Researcher: How does a binder grip a surface where acidic side chains, costly to strip of water, sit among hydrophobic ones? That is the problem on this bacterial Dabb family protein.

Target: MIKHIVFFKLSEDGMNQKDEIVNKLNNLKNEIDFIVDLEVGLNFAQEDRACDISLIVILNSKEDLEAYAVHDKHIPVVQFIKQYATESKVVDYEVK

Starting minibinder: GLEEDKKEIINAFKDLAKLLKEEKDKKKIERAFYYQAARQGRLARESLKDEEFKERVEEQFEELANLAKDEELREIVAKFKKGFYFAAENSRQ

Backbone model:
């Protein structure tokens, strides 16, 4: 199993769109049938190193992670978030 | 090198063409096409600067589209083309 974890920092304009970003990310679970599980979180802590949104996607394989990346339902969500994210960080790892 | 990359990419198109002809499970076809879009698109990034190769790739897309005998399969090929160029133009995320 694979965990794909992304943290986003948002611009000021992006903070105004945070709920829409969360909704678009949550919808991916219903739109991409090989997603095992998906969780989106909004940060509540105030500190310099904090990001604004977390995304956790659980997939069965590295092959599914590749397919997820270019999925026609995922691409427009990536493009939408790019308008509002000032930074994104990712960790991908295998879980036994 | 680039010539080996070009051969791998063209062979992947041939494998996908075979899949369209032989596989009946459209979910399996769609998943294979998404995977190949990601893999081959990244591999093609530098080779697509060669206009002759880019034209050859476009011919391969047309061949796949001609093999797609119903609307669902044609949609899969269209998504493959979109995903292929997305992968070629973007860092993996």
């Amino acid at each position: 199993m694979i965990k794909h974890i992304v943290f986003f920092k948002l611009s000021e304009d992006g903070m105004n769109q945070k709920d829409e970003i969360v909704n678009k990310l949550n919808n991916l679970k219903n739109e991409i049938d090989f997603i095992v599980d998906l969780e989106v979180g909004l940060n509540f802590a105030q500190e310099d190193r904090a990001c604004d949104i977390s995304l956790i996607v659980i997939l069965n394989s590295k092959e599914d992670l590749e397919a997820y990346a270019v999925h026609d339902k995922h691409i427009p969500v990536v493009q939408f978030i790019k308008q509002y994210a000032t930074e994104s960080k990712v960790v991908d790892y295998e879980v036994k | 090198g680039l010539e080996e990359d070009k051969k791998e990419i063209i062979n992947a198109f041939k494998d996908l063409a075979k899949l369209l002809k032989e596989e009946k499970d459209k979910k399996k076809i769609e998943r294979a096409f998404y995977y190949q879009a990601a893999r081959q698109g990244r591999l093609a990034r530098e080779s697509l600067k060669d206009e002759e190769f880019k034209e050859r790739v476009e011919e391969q897309f047309e061949e796949l589209a001609n093999l797609a005998k119903d609307e669902e399969l044609r949609e899969i090929v269209a998504k493959f083309k979109k995903g292929f160029y997305f992968a070629a133009e973007n860092s993996r995320q």

Modeller: It has to cover the hydrophobic patches while leaving the acids polar partners. Every structure and outcome here is computed, with no experiment to confirm it.

Researcher: In the binder's second helix, Tyr34 lies against target Ala67, Val70 and His71 and hydrogen-bonds to Asp72, while Tyr35 rests on target Glu63 and Glu66. Is binding preserved in Y34R+Y35K?

Modeller: No, predicted binding is reduced, with no reliable placement of the binder. Positive charge apparently can't replace the rings, even near acids.

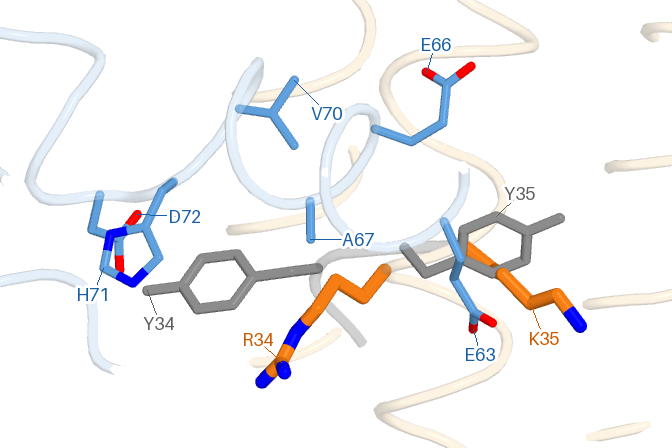
Y34R+Y35K by target Glu63, Glu66 and Asp72, with old side chains gray, new ones orange and target residues blue. The close-ups each come from a single predicted structure, whose polar contacts are dashed; the text counts only contacts that most of the models share.

Researcher: Would Y34H+Y35L, at the same tyrosines, make binding worse or better?

Modeller: Worse, in the prediction, and the pose is uncertain. These smaller side chains may cover too little surface.

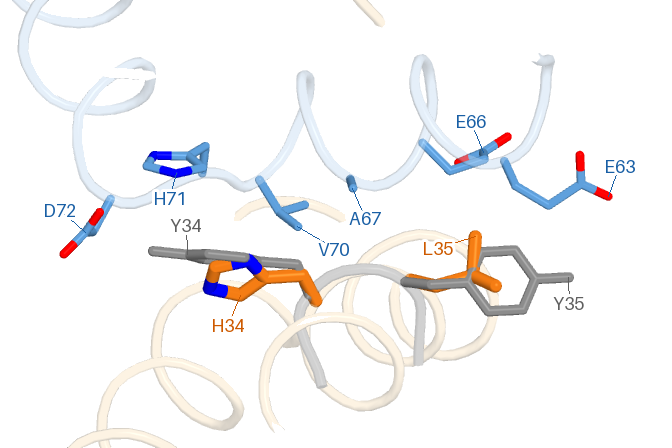
Y34H+Y35L near target Glu66, Val70 and His71.

Researcher: Phe86, in the binder's fourth helix, touches target Ile75. Does F86P weaken or strengthen binding?

Modeller: It weakens predicted binding and leaves no dependable pose. Proline removes the ring and probably disturbs the helix.

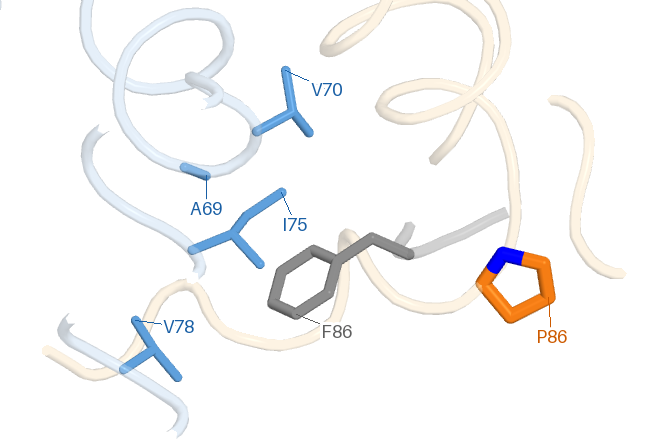
F86P near target Ile75 and Val78.

Researcher: Besides Tyr34, binder Ala38 meets target Glu66 and Val70, Arg42 pairs with Glu66, and Gly83 grazes Val70 and Ile75. Your call on Y34V+A38Y+R42K+G83I: keep, cut or indifferent?

Modeller: Cut; modelled binding worsens and the docking is unclear. Crowding around target Val70 is one possible cause.

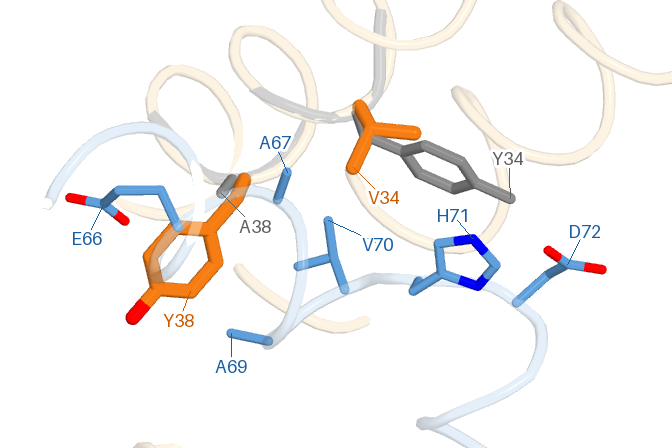
Y34V+A38Y, laid onto the earlier pose, near target Glu66 and Val70.

Researcher: Binder Arg31 forms a salt bridge with target Asp64, while Ile76 has no stable contact. Does binding survive R31Q+Y34R+Y35K+I76K?

Modeller: It is predicted to fall, again without a trustworthy pose. The added mutations fail to rescue the tyrosine replacements.

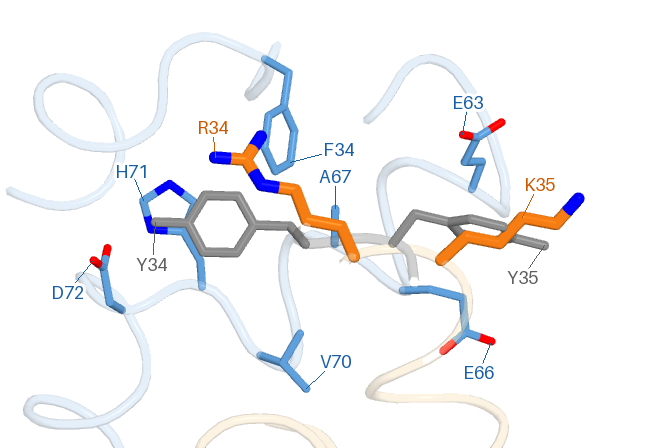
Y34R+Y35K near target Glu63, Glu66 and Asp72.

Researcher: Binder Lys27 just brushes target Asp33, and Ala38 sits against target Glu66 and Val70. Would K27Y+A38G be worse or better?

Modeller: Far better by prediction, making this the current lead. Tyr27 lies against Asp33 and hydrogen-bonds to it, while Gly38 hardly reaches the target. Binder Tyr34 now bonds to the backbone of target Asp72, and Phe86 reaches target Val78. Glycine may let the helix settle closer, but either mutation could be responsible.

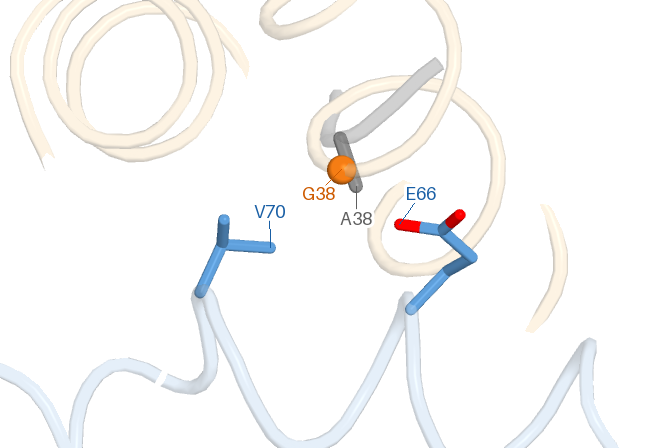
A38G opposite target Glu66 and Val70.

Researcher: Does Y34R alone, replacing the ring over target Ala67, Val70 and His71, weaken or strengthen the current lead?

Modeller: It weakens modelled binding sharply. Arg34 and binder Lys79 form salt bridges with target Asp72, but position 34 loses Val70 and the backbone bond. Binder Tyr27 also leaves target Asp33, and Arg31 leaves target Phe34. The ring seems to seat the whole helix.

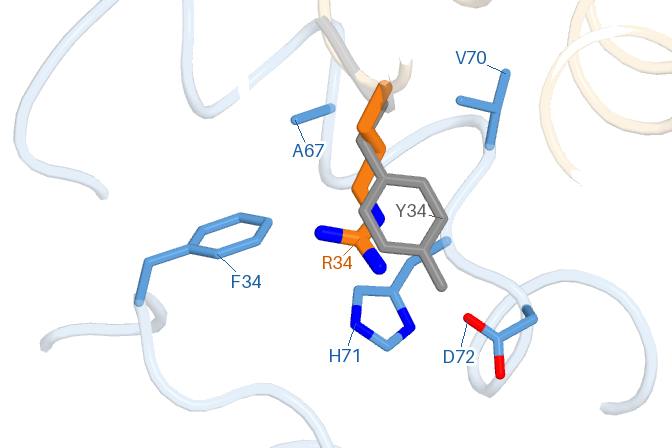
Y34R among target Ala67, Val70, His71 and Asp72.

Researcher: Binder Arg31 and Arg42 pair with target Asp64 and Glu66, Lys79 touches Asp72, and Asn90 hydrogen-bonds to target Lys82. Keep or cut R31K+R42E+K79V+N90S?

Modeller: Cut; predicted binding is much worse, with no convincing pose. Repulsion between Glu42 and target Glu66 may contribute.

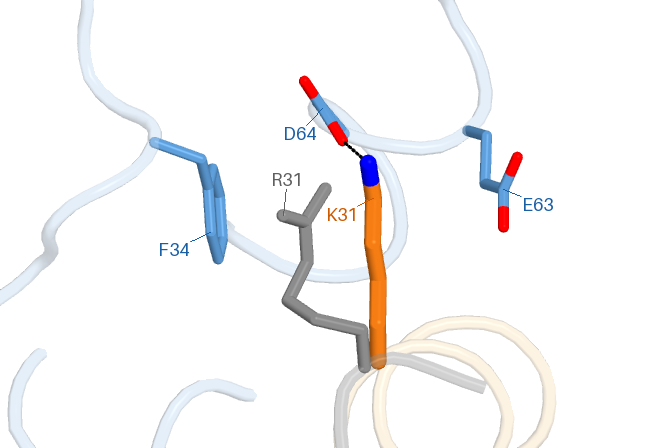
R31K near target Phe34, Glu63 and Asp64.

Researcher: Is binding preserved in R31H+Y34N+R42N+N90H, which alters those arginines, Asn90 and the Tyr34 ring?

Modeller: No, the prediction drops steeply and the placement is unresolved. Losing the ring along with the acids' partners probably costs too much.

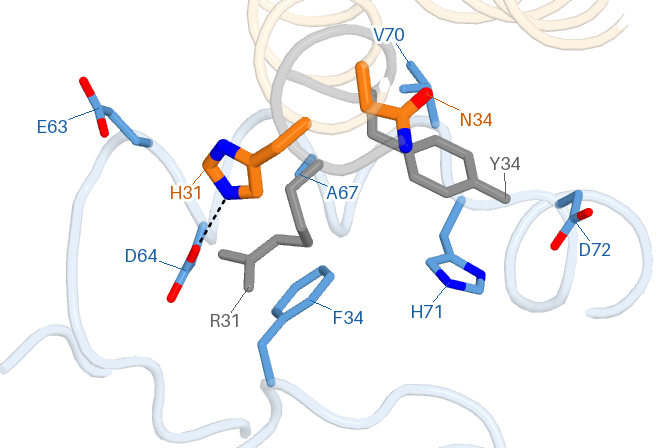
Y34N+R31H near target Asp64, Val70 and Asp72.

Researcher: In the binder's tail, Arg92 pairs with target Glu66 and Asp92, and Gln93 touches Val78 and bonds through its backbone to target His4, Tyr68 and His74. Changing these with Tyr34 and the barely contacting Gly38, is Y34K+G38W+R92W+Q93I worse or better?

Modeller: Far worse, as computed, and no pose is credible. Tryptophan may not fit at 38, though the lost tyrosine or salt bridges could suffice.

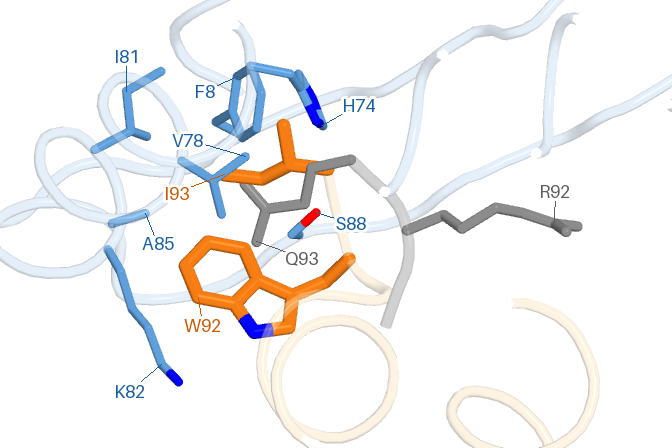
Q93I+R92W near target Phe8, Val78 and Ile81.

Researcher: Binder Arg31 touches target Phe34 as well as pairing with Asp64. Does R31Y weaken or strengthen binding?

Modeller: It strengthens predicted binding and becomes the current lead. Tyr31 keeps Phe34, adds target Ala67, and hydrogen-bonds to both the side chain and backbone of Asp64. It seems to satisfy the acid while covering more hydrophobic surface.

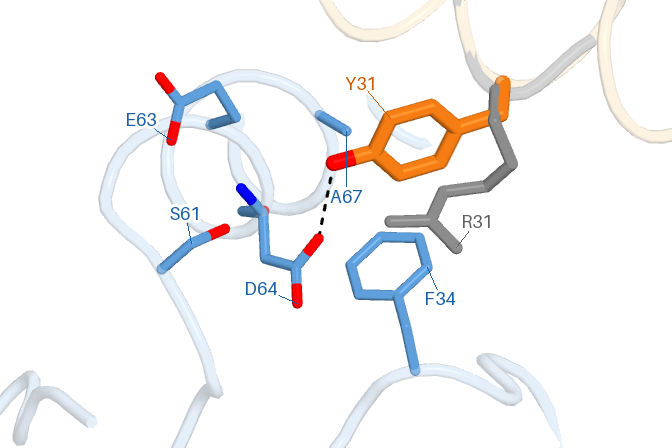
R31Y beside target Phe34, Asp64 and Ala67.

Researcher: In this lead, binder Gln93 has no lasting contact. Your call on Q93M?

Modeller: Indifferent; predicted binding is flat, so the lead stands. Met93 nestles among target Phe8, Val78, Ile81 and Lys82, with backbone bonds to His4 and His74. Why that brings no gain is unclear.

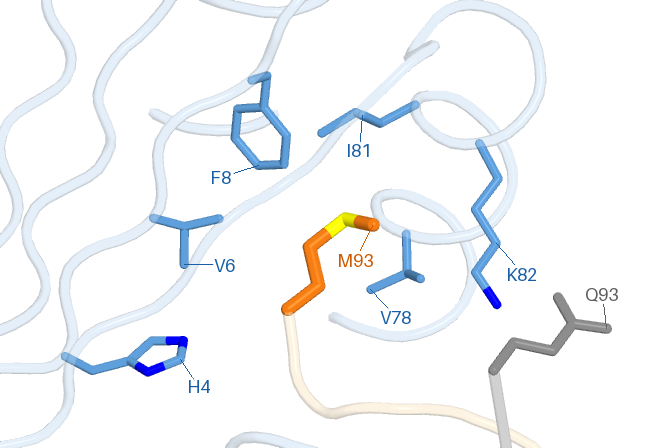
Q93M near target Phe8, Val78 and Ile81, with the old binder laid onto the new pose.

Researcher: Binder Arg42 pairs with target Glu66, and Ala87 skims Val70. Is binding preserved in R42H+A87L?

Modeller: No, it falls greatly in the model. Leu87 meets target Ala69 and Val70, and binder Ala37 also reaches Val70, but His42 loses Glu66. The salt bridge may outweigh that packing, or leucine may itself intrude.

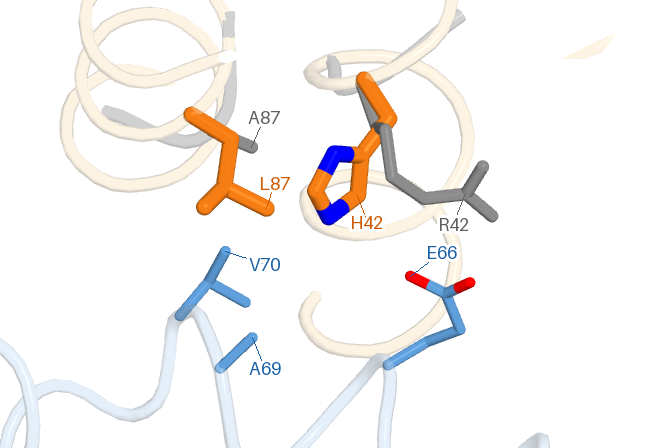
R42H+A87L around target Glu66, Ala69 and Val70.

Researcher: Binder Tyr35 rests on target Glu63 and Glu66, and Lys79 on Asp72. Would Y35F+K79D be worse or better?

Modeller: Much worse is the prediction, with the docking in doubt. Asp79 could repel Asp72, and phenylalanine offers the glutamates no hydroxyl.

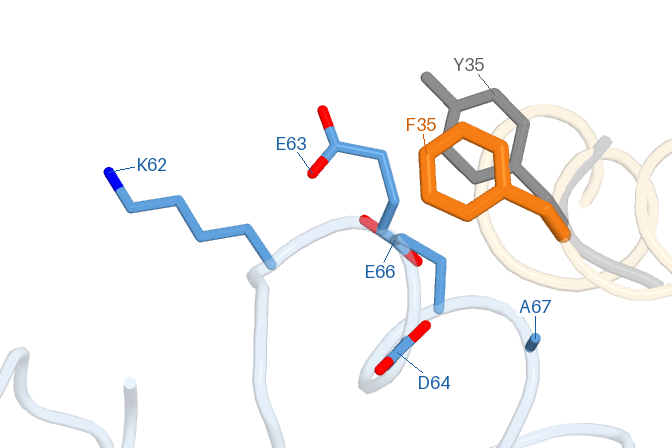
Y35F, laid onto the earlier pose, near target Glu63 and Glu66.

Researcher: Binder Tyr31 and Tyr34 flank target Ala67, Arg39 touches Glu66, and Gln36 has no settled contact. Does Y31E+Y34R+Q36F+R39K weaken or strengthen binding?

Modeller: It weakens computed binding severely, and no clear pose emerges. Y34R was damaging alone, and Glu31 would face target Asp64.

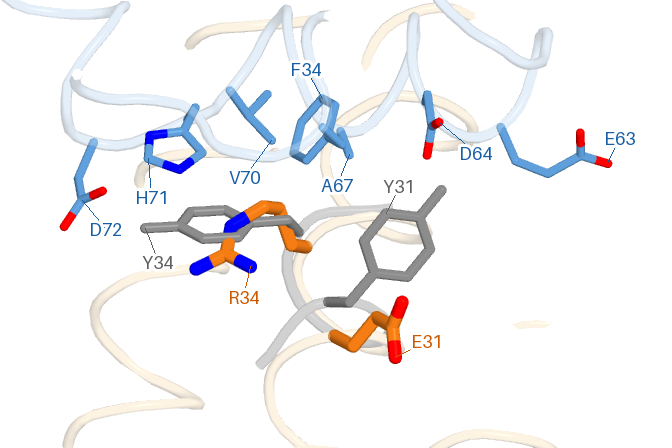
Y34R+Y31E near target Asp64, Ala67 and Asp72.

Researcher: Binder Tyr27 and Tyr31 hydrogen-bond to target Asp33 and Asp64; Asn11 and Glu22 make no regular contact. Keep or cut N11Q+E22N+Y27K+Y31R?

Modeller: Cut; predicted binding worsens. Lys27 and Arg31 form salt bridges with those aspartates, but contact with target Ala67 and the Asp64 backbone is lost at 31. Charge pairing again seems the poorer option here.

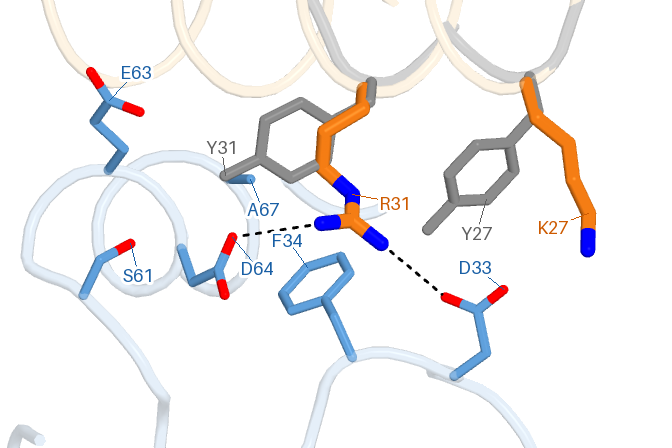
Y31R+Y27K near target Asp33, Phe34 and Asp64.

Researcher: Is binding preserved in Y31R+K49E+K54R+E55K, where only Tyr31 holds the target, around Asp64?

Modeller: No, it's reduced in the prediction. Arg31 regains its salt bridge and binder Gln93 reaches target Phe8, while the other mutated positions stay out of contact. Undoing R31Y is the likeliest cause.

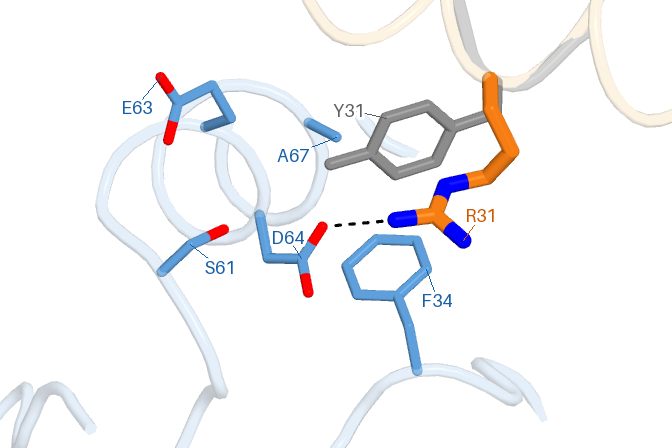
Y31R beside target Phe34, Asp64 and Ala67.

Researcher: Binder Lys69 sits in a loop without target contact. Would K69S be worse or better?

Modeller: Neither, by prediction, and the lead is unchanged. Serine doesn't reach the target either.

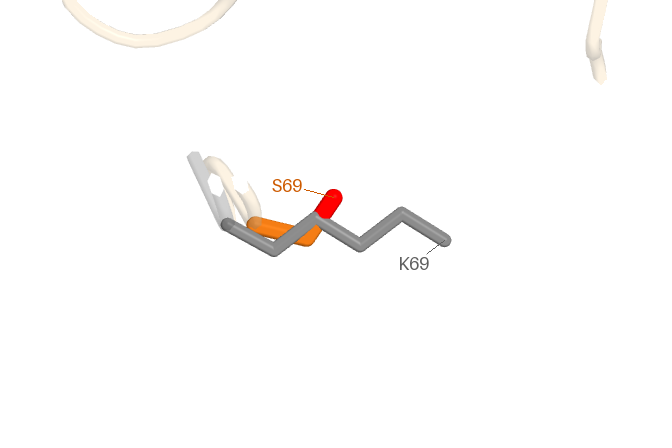
K69S, with no target residue close enough to draw.

Researcher: Binder Phe61, in the third helix, and the loop residues Lys69, Ser91 and Gln93 all lack steady contacts. Does F61I+K69S+S91D+Q93M weaken or strengthen binding?

Modeller: It strengthens predicted binding, so all four are kept. Only Met93 engages, touching target Phe8, Val78 and Ile81, with backbone bonds to His4, Tyr68 and His74. Since Q93M and K69S were each neutral alone, F61I, S91D or the combination presumably matters, perhaps by positioning the tail. The contacts don't settle it.

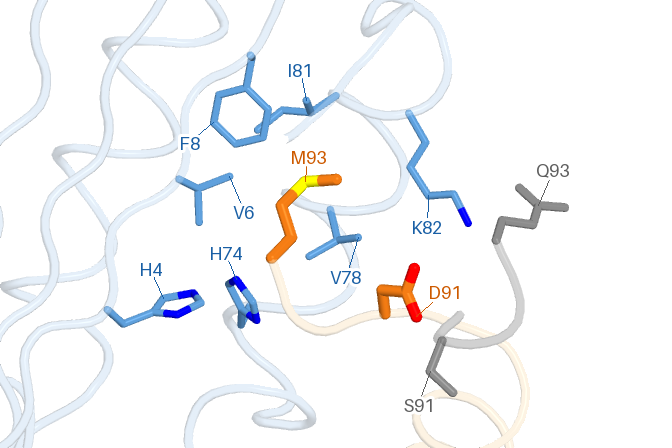
Q93M+S91D near target Phe8, His74 and Val78, with the old binder laid onto the new pose.

Researcher: Which design is best overall?

Modeller: That one, carrying K27Y+R31Y+A38G+F61I+K69S+S91D+Q93M. Its predicted binding is far better than the start's, and its modelled interface is confident.

Final design: GLEEDKKEIINAFKDLAKLLKEEKDKYKIEYAFYYQAGRQGRLARESLKDEEFKERVEEQIEELANLASDEELREIVAKFKKGFYFAAENDRM

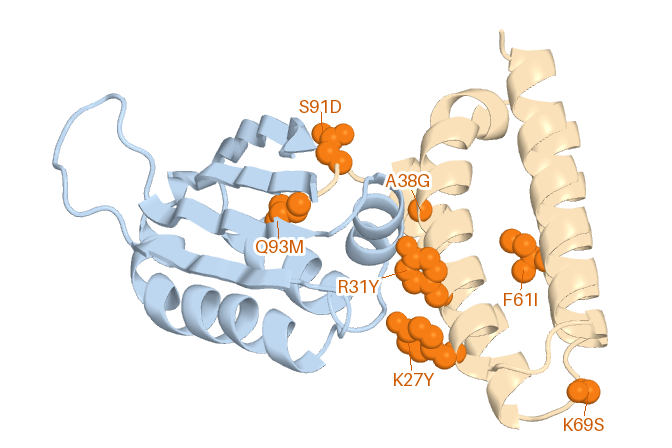
The final complex, with target pale blue, binder pale orange and side chains changed from the start as orange spheres.

Researcher: So what does this target want?

Modeller: The predictions favor tyrosines along the binder's second helix, combining surface coverage with hydrogen bonding. The clearest cases are Tyr31, at target Phe34 and Asp64, and Tyr34, over target Ala67, Val70 and His71. Tyr27, Tyr35, a small residue at 38 and Arg42 facing target Glu66 also look favorable, though they were only changed in combinations. Binder Phe86 covers target Ile75 and Val78, and in the tail Arg92 pairs with acids while Met93 occupies a hydrophobic patch, without helping alone.

The predictions argue against proline at 86 and, less firmly, against bulk at 38 or acids at 31, 42 and 79. Above all, they disfavor trading the tyrosines at 31 and 34 for arginine just because the target is acidic.